Mutations in a nanobody against a Toprim domain-containing protein

The target is a Toprim domain-containing protein from Nitrososphaerota, or possibly one domain of it: MVEVDQGGVRGSGVKASRRRVDLLDAFMDLVWKLALESRCGTPIIVEGKRDAESLRRLGVRGEIILLRSIRGVRRLFEGREVGRVILLMDLDREGERAMKLVKKSLEGVVGEVDTSYWRRLHAFKSLGFTQIENLHRIPEKILPRNSHP

The starting nanobody is: DVQLVESGGGLVQAGGSLRLSCAASGFTFSSTSMYWGRQAPGKGREWVSGINVNINYAAYASSVKGRFTISRDNAKNTLYLQMNNLKPEDTALYYCVKENDIGFSYNVKPSDLDYWGQGTQVTVSS

Here is the predicted structure of the unmutated complex.
């Protein structure tokens, strides 16, 4: 049997605080749900290639759309029947502005513009996290592991 | 040729336990993320549990967390699901699921993302 981290039931990491273990579990639950939405065909909009690569490392495997321009994104969806799209801009002031502009631009074009994953990621800003391109690094920021030379 | 063969299903009373196995072949098992899905009668497919090899982490649907344990044996190319404290609501056809390699493609159809086995039936009687 190969040992795999089982979430809140694993037998290792006894030195980690209860708070850090709970934070890791919350992060991984968010990633699990995001990955499932993606697998079921919900597109995700991010700012750039490095953001998409970070999501891929976390197991987000469905369609990822790079935000090249507000008008470009709207045009992409006008030719499609899309019920739901997820927005994941950076968690800084510019990203918050982009979240609002993209959401407004897609009104009437898609059924729902989901910002809930973006809002849930704010729980991790205390770790210095603001860039989606660093999303895959959050587990190590919460519970650093040995042997990453 | 990719092959996923599920086994270990059956009839069990509520509160009982079962261990599902999935024998895998035709791909590099140790570097491939694997999942269990299920489909109850008259319902859509539901993702139950999975192992992400990139971050070496097992995740669970909220409905099974604390009762089910996913594991893998890379030497035997076998994925497992230990199911404890089974409930009638767990009655379903259980599928072994393999993540397909899509590289960094951005426009991938959902049907191309995963390969599903034939499934093994689990029936939990009250």
């Amino acid at each position: 049997m190969v040992e795999v981290d089982q979430g809140g039931v694993r037998g290792s990491g006894v030195k980690a605080s209860r708070r850090r273990v709970d934070l890791l579990d919350a992060f991984m639950d968010l990633v699990w749900k995001l990955a499932l939405e993606s697998r079921c065909g919900t597109p995700i909009i991010v700012e750039g290639k490095r953001d998409a690569e970070s999501l891929r490392r976390l197991g987000v495997r469905g369609e990822i759309i790079l935000l090249r321009s507000i008008r470009g994104v709207r045009r992409l969806f006008e030719g499609r029947e899309v019920g739901r799209v997820i927005l994941l801009m950076d968690l800084d002031r510019e990203g918050e502005r982009a979240m609002k502009l993209v959401k407004k631009s897609l009104e009437g074009v898609v059924g729902e513009v989901d910002t809930s994953y973006w809002r849930r990621l704010h729980a991790f800003k205390s770790l210095g996290f603001t860039q989606i391109e660093n999303l895959h690094r959050i587990p190590e920021k919460i519970l650093p592991r040995n042997s990453h030379p | 040729d990719v092959q996923l063969v599920e086994s270990g299903g059956g009839l069990v009373q509520a509160g009982g336990s079962l261990r599902l196995s999935c024998a895998a072949s035709g791909f590099t098992f140790s570097s491939t993320s694997m999942y269990w899905g299920r489909q109850a009668p008259g319902k859509g497919r539901e993702w139950v549990s999975g192992i992400n090899v990139n971050i070496n982490y097992a995740a669970y649907a909220s409905s099974v967390k604390g009762r089910f344990t996913i594991s893998r044996d890379n030497a035997k190319n076998t994925l497992y699901l230990q199911m404890n404290n089974l409930k009638p609501e767990d009655t379903a056809l259980y599928y072994c699921v393999k993540e397909n390699d899509i590289g960094f493609s951005y426009n991938v159809k959902p049907s191309d993302l995963d390969y599903w086995g034939q499934g093994t039936q689990v029936t939990v009687s009250s």

The site is largely helical. The nanobody's CDR2 loop and nearby framework cover a hydrophobic patch formed by target Leu24, Met28, Trp32, Leu36 and Leu58, while CDR3 meets target Arg39, Arg56 and Arg61. Numbering runs sequentially along each chain, without an antibody scheme.

All structures and binding outcomes here are computed predictions, and none comes from an experiment. Each candidate adds mutations to the best nanobody so far, called the template, and is compared with it.

Candidate 1 changes Ile102 to Val, Phe104 to Tyr and Asp114 to Glu. Ile102 rests on target Arg61, Phe104 lies against target Glu53 and Arg56, and Asp114 forms a salt bridge with target Arg39. Together the mutations are predicted to impair binding severely. No reliable complex emerges, so it is unclear which of these conservative changes matters.

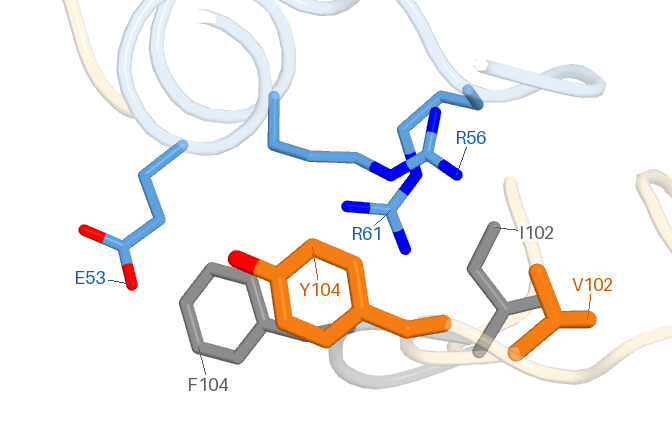
Phe104 to Tyr and Ile102 to Val, overlaid on the template's pose near target Glu53, Arg56 and Arg61, with old side chains gray, new ones orange and target residues blue. Here and below, any dashes link polar atoms that lie close in one sampled model; the description keeps to bonds found in a majority of the models.

Candidate 2 changes Asn56 to Pro and Tyr57 to Ile in CDR2. Asn56 grazes the target's N-terminal segment, and Tyr57 contacts target Asp5, Gly7, Leu24 and Met28. The pair is predicted to improve binding and enters the template. The nanobody shifts: Pro56 meets target Pro139 and Leu143, Ile57 keeps Leu24 and Met28, and binder Tyr35 loses its hydrogen bond to target Arg39. A better hydrophobic fit against the helices may outweigh that loss.

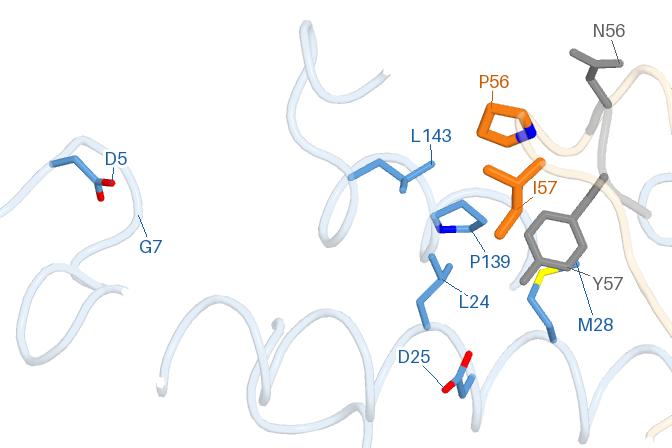
Asn56 to Pro and Tyr57 to Ile, with target Asp5, Leu24, Met28, Pro139 and Leu143.

In CDR3, candidate 3 changes Asn100 to Asp and Phe104 to Tyr. The Asn100 backbone hydrogen-bonds to target Arg61, and Phe104 leans on target Arg56. These mutations are predicted to impair binding. Asp100 keeps the bond and Tyr104 adds contact with target Glu53, but binder Leu113 loses its backbone hydrogen bond to Arg61, which may contribute.

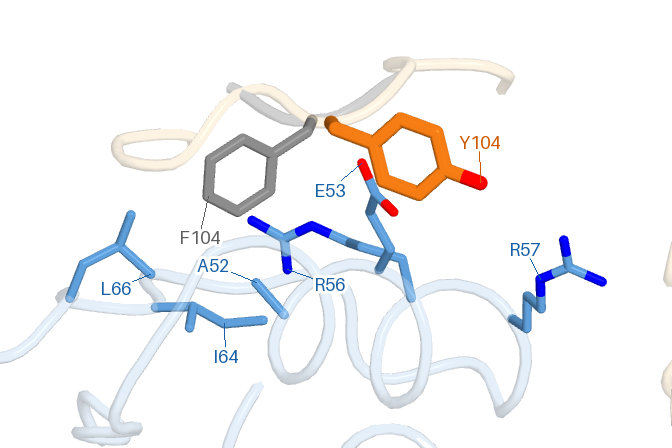
Phe104 to Tyr, with target Glu53, Arg56 and their neighbours.

Candidate 4 changes Ile102 to Leu and Tyr106 to Glu. Ile102 sits against target Arg61, while Tyr106 only brushes target Ile64 and Leu66. Predicted binding is essentially unchanged, and the template stays. Leu102 has little contact with Arg61 and Glu106 finds no lasting partner, suggesting that neither original side chain is essential here.

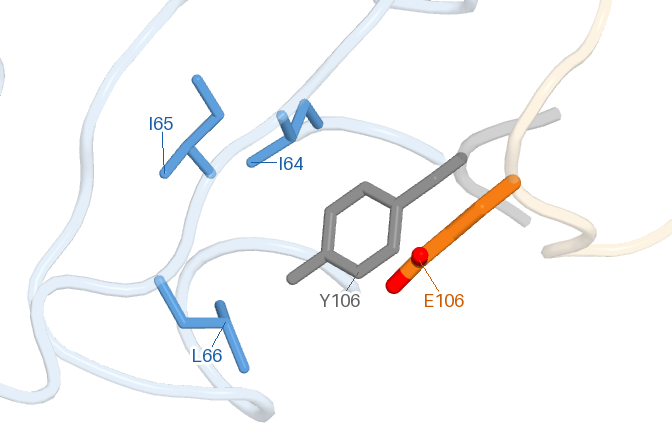
Tyr106 to Glu, with target Ile64, Ile65 and Leu66.

Candidate 5 combines Ala59 to Asp in CDR2 with Asp101 to Asn in CDR3. Ala59 lies against target Trp32, and Asp101 scarcely reaches target Arg61. The prediction is a large impairment of binding, with no dependable placement of the nanobody. Burying a carboxylate beside tryptophan could be costly, though the two mutations are not separated.

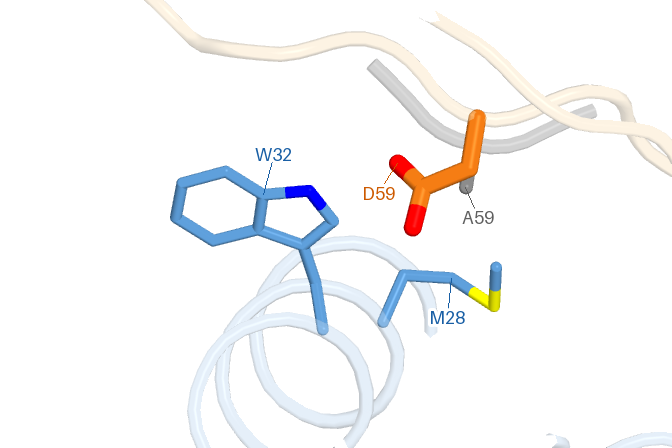
Ala59 to Asp, with target Met28 and Trp32.

Candidate 6 changes Ile57 to Thr and Phe104 to Ile. Ile57 covers target Leu24 and Met28, and Phe104 contacts target Arg56. Binding is predicted to be impaired. The smaller, more polar Thr57 only skims its patch and Ile104 makes no stable contact, so lost packing at either position is a plausible cause.

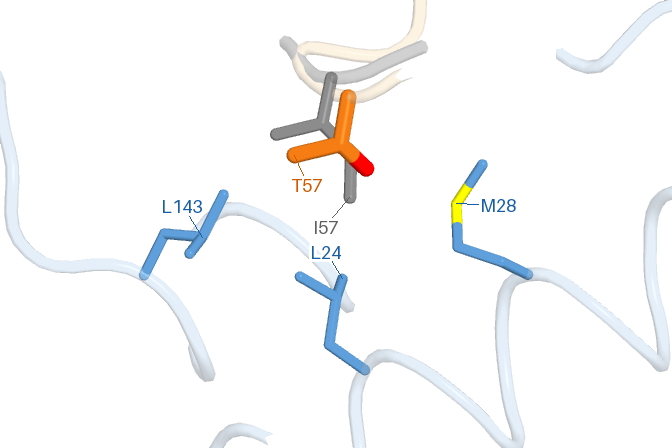
Ile57 to Thr, with target Leu24, Met28 and Leu143.

Within CDR2, candidate 7 changes Asn54 to Met, Ile57 to Val and Ala58 to Pro. Asn54 hydrogen-bonds to the backbone of target Arg57, Ile57 contacts target Leu24 and Met28, and Ala58 grazes Met28. The set is predicted to impair binding greatly, and the pose is uncertain. Methionine cannot replace the amide's hydrogen bond and valine offers less surface, either of which might matter.

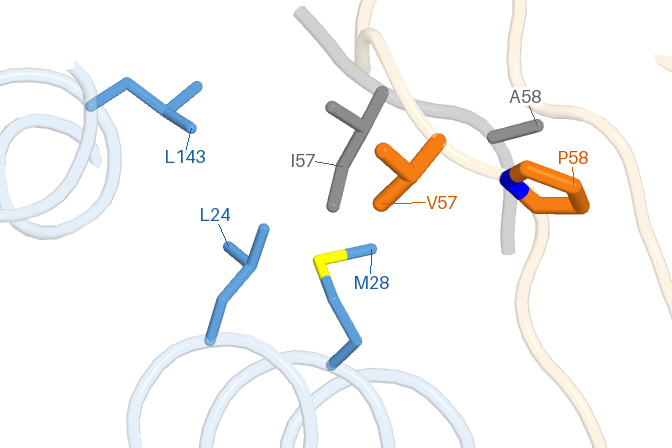
Ile57 to Val and Ala58 to Pro, with target Leu24, Met28 and Leu143.

Candidate 8 pairs Ala58 to Pro with Asp112 to Glu in CDR3. Ala58 lightly touches target Met28, and Asp112 has no regular target partner. This combination is predicted to improve binding, and both mutations are kept. Their own contacts are unchanged and do not explain the gain, although binder Tyr35 now meets target Trp32. Proline may stiffen CDR2, and it seems unlikely to have caused candidate 7's decline alone.

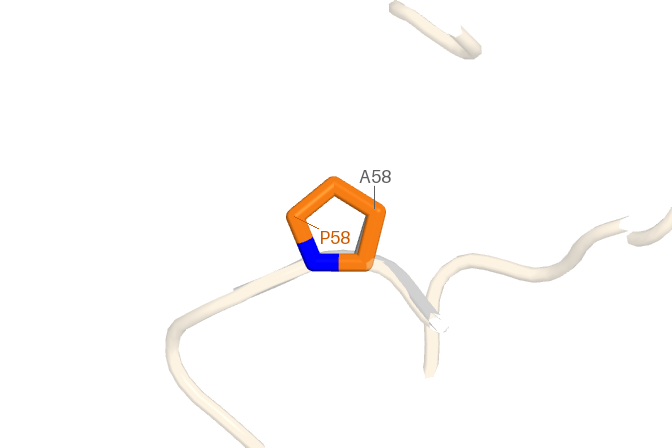
Ala58 to Pro, with no target residue near enough to draw.

Candidate 9 changes Asn107 to Thr and Asp114 to Tyr in CDR3. Asn107 makes no persistent target contact, while Asp114 is salt-bridged to target Arg39. Binding is predicted to improve, making this the template. Thr107 stays unengaged, but Tyr114 hydrogen-bonds to Arg39 and lies against both it and target Arg61. Aromatic rings pack well against arginine, which may compensate as binder Glu99 also loses its salt bridge to Arg39 and binder Tyr35 leaves target Trp32.

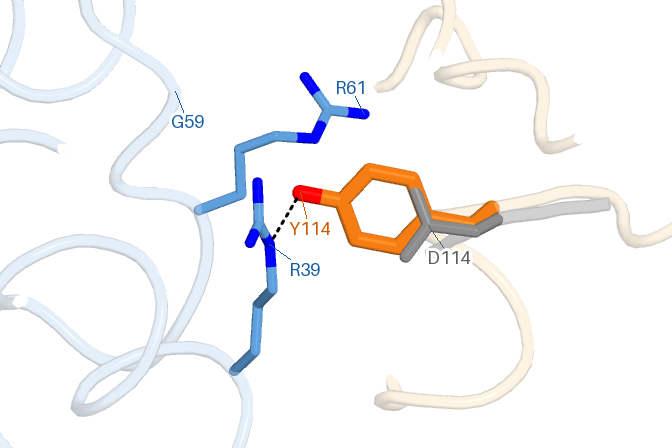
Asp114 to Tyr, with target Arg39, Gly59 and Arg61.

Candidate 10 changes Ala59 to Asp and Leu113 to Phe. Ala59 touches target Trp32, and Leu113 both contacts target Arg61 and hydrogen-bonds to it through its own backbone. The pair is predicted to impair binding. Asp59 sits against target Met28 and Trp32, Phe113 keeps the packing without the bond, and binder Trp47, Asn52 and Asn100 lose interactions. Both candidates carrying Asp59 fare poorly, consistent with a charge being ill suited to this nonpolar patch.

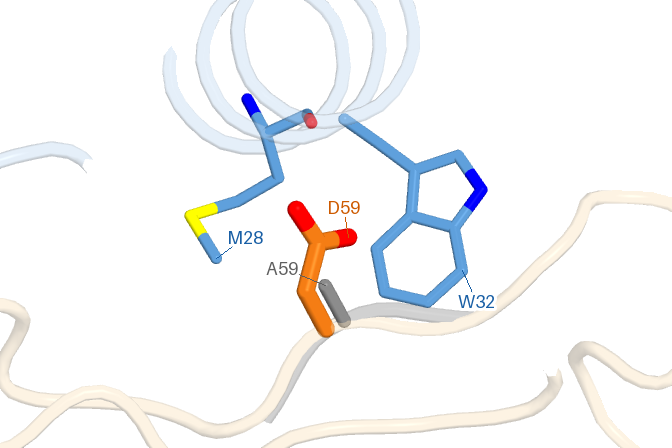
Ala59 to Asp, beside target Met28 and Trp32.

Candidate 11 changes Glu99 to Asp and Ser105 to Asp in CDR3. Glu99 lies along target Arg61 in a salt bridge, and the Ser105 backbone hydrogen-bonds to target Arg56. A severe impairment of binding is predicted. With no trustworthy pose, contacts cannot explain it.

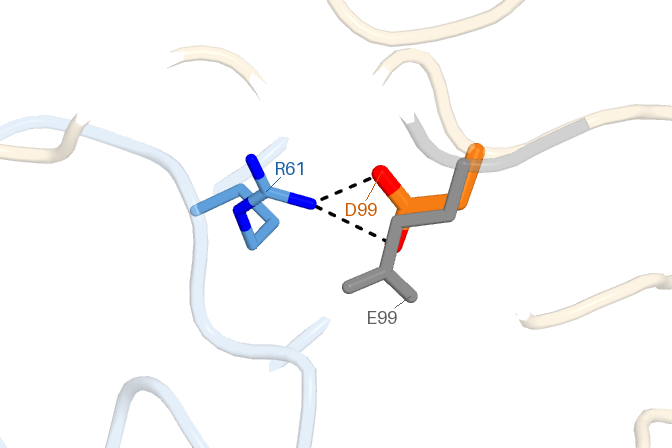
Glu99 to Asp, with target Arg61.

Candidate 12 combines Thr32 to Tyr in CDR1 with Glu99 to Asp and Lys109 to Ser. Of the old residues, only Glu99 steadily engages the target, at Arg61. The three mutations are predicted to improve binding and are carried forward. Asp99 retains the salt bridge and binder Asp101 gains one to Arg61, while binder Asn100 and Ile102 loosen their hold on it. Binder Tyr35 returns to target Trp32, and Tyr32 and Ser109 have no lasting target contact. Better charge pairing may explain the gain, perhaps helped by removing a lysine from a loop facing arginines. Since Asp99 is tolerated here, suspicion in candidate 11 shifts toward Asp105.

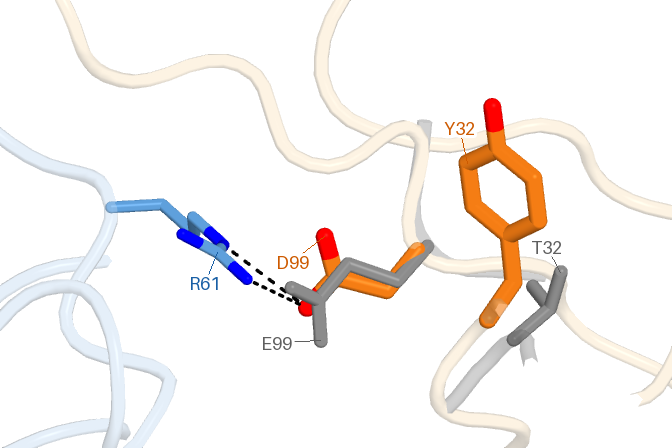
Glu99 to Asp and Thr32 to Tyr, with target Arg61.

Candidate 13 changes Asn52 to Glu in CDR2 and Tyr114 to Ile. Asn52 hydrogen-bonds to the backbone of target Arg57 and Leu58, and Tyr114 spans target Arg39 and Arg61. These changes are predicted to impair binding sharply, leaving no reliable pose. Glutamate lacks the amide's hydrogen-bond donor and isoleucine lacks both ring and hydroxyl, so either could be responsible.

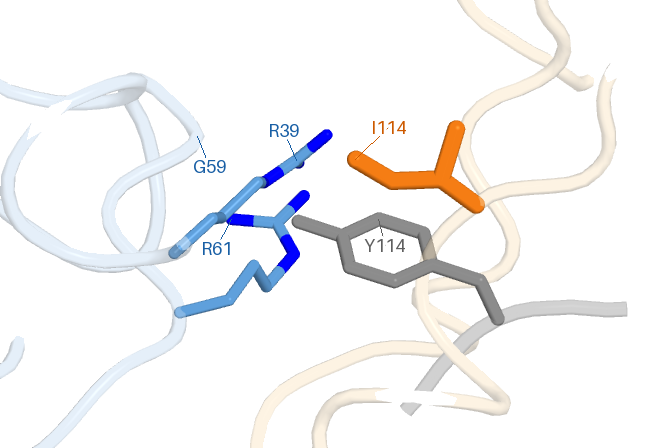
Tyr114 to Ile, with target Arg39, Gly59 and Arg61.

Candidate 14 changes Ile102 to Arg and Tyr114 to Lys. Ile102 now only grazes target Arg61, whereas Tyr114 engages both it and target Arg39. Predicted binding is greatly impaired. The complex is too uncertain to read, but repulsion between the added positive charges and those arginines is a reasonable inference.

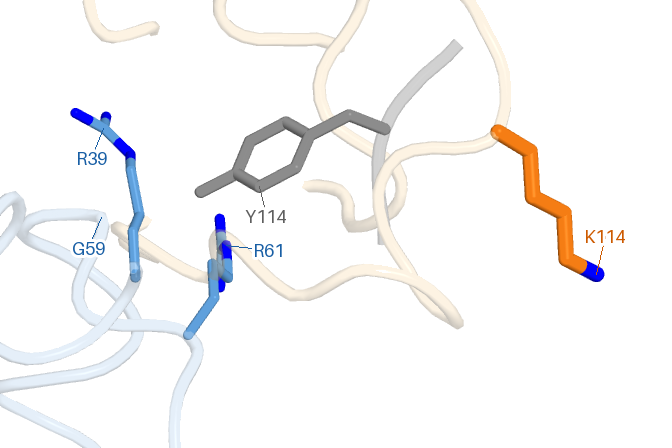
Tyr114 to Lys, overlaid on the template's pose near target Arg39, Gly59 and Arg61.

Candidate 15 changes Phe104 to Leu and returns Tyr114 to Asp. In this template, Phe104 lies over target Gly62 and Glu63 and shares a backbone hydrogen bond with target Arg61, while Tyr114 contacts target Arg39 and Arg61. The mutations are predicted to impair binding. Leu104 moves to target Arg56, and binder Asp114 and Asp99 both form salt bridges with Arg39. The added charge pairs apparently do not make up for the aromatic residues' contacts.

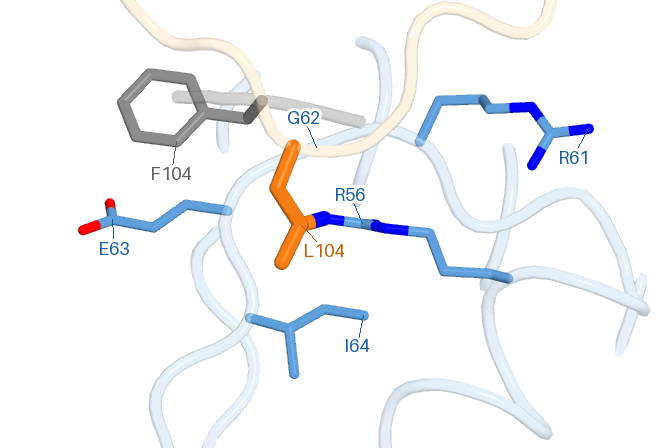
Phe104 to Leu, with target Arg56, Arg61, Gly62 and Glu63.

Candidate 16 changes Asp101 to Ser and Tyr114 to Phe. Asp101 is salt-bridged to target Arg61, and Tyr114 adds a hydrogen bond with target Arg39 to its packing. This pair is predicted to impair binding strongly, and no convincing pose results. Loss of the carboxylate, the hydroxyl or both is the likely cause.

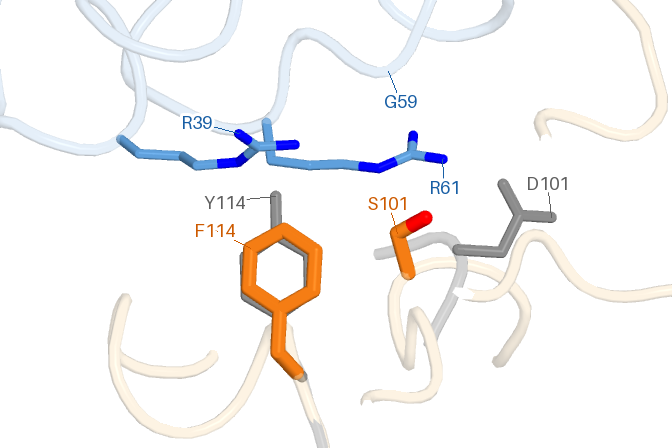
Tyr114 to Phe and Asp101 to Ser, overlaid on the template's pose near target Arg39, Gly59 and Arg61.

The best design is candidate 12, with a confidently modelled interface and predicted binding far better than the start. It carries Tyr32, Pro56, Ile57, Pro58, Asp99, Thr107, Ser109, Glu112 and Tyr114.

Its sequence is: DVQLVESGGGLVQAGGSLRLSCAASGFTFSSYSMYWGRQAPGKGREWVSGINVNIPIPAYASSVKGRFTISRDNAKNTLYLQMNNLKPEDTALYYCVKDNDIGFSYTVSPSELYYWGQGTQVTVSS

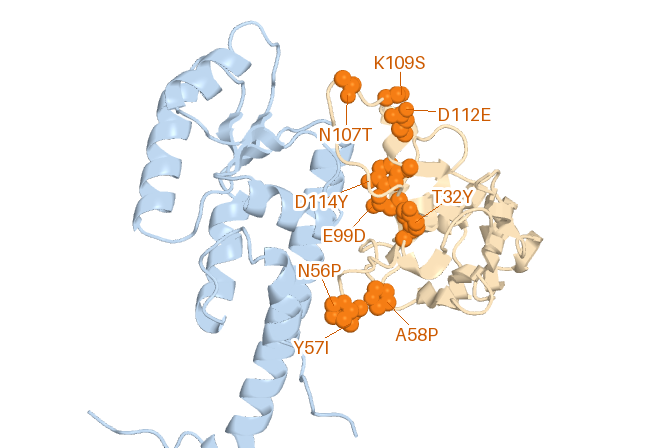
The final complex, with the target pale blue, the nanobody pale orange and side chains that differ from the start as orange spheres.

On the target's helical patch, the predictions favor nonpolar cover. Binder Ile55, Pro56 and Ile57 together meet target Leu24, Met28, Leu58, Pro139 and Leu143, while binder Tyr35, Trp47, Ala59 and Ala61 surround target Trp32. Amides at binder positions 52 and 54 suit the target backbone at Arg57 and Leu58.

Around the target's arginines, they favor a mix of acidic and aromatic side chains: binder Asp99 and Asp101 paired with target Arg61, Tyr114 against target Arg39 and Arg61, and Phe104 on the adjoining target loop. They disfavor aspartate at binder position 59, smaller residues at 57, positive charges near target Arg61, and replacement of Phe104 or Tyr114. Because every candidate carries several mutations, each preference at a single position remains an inference.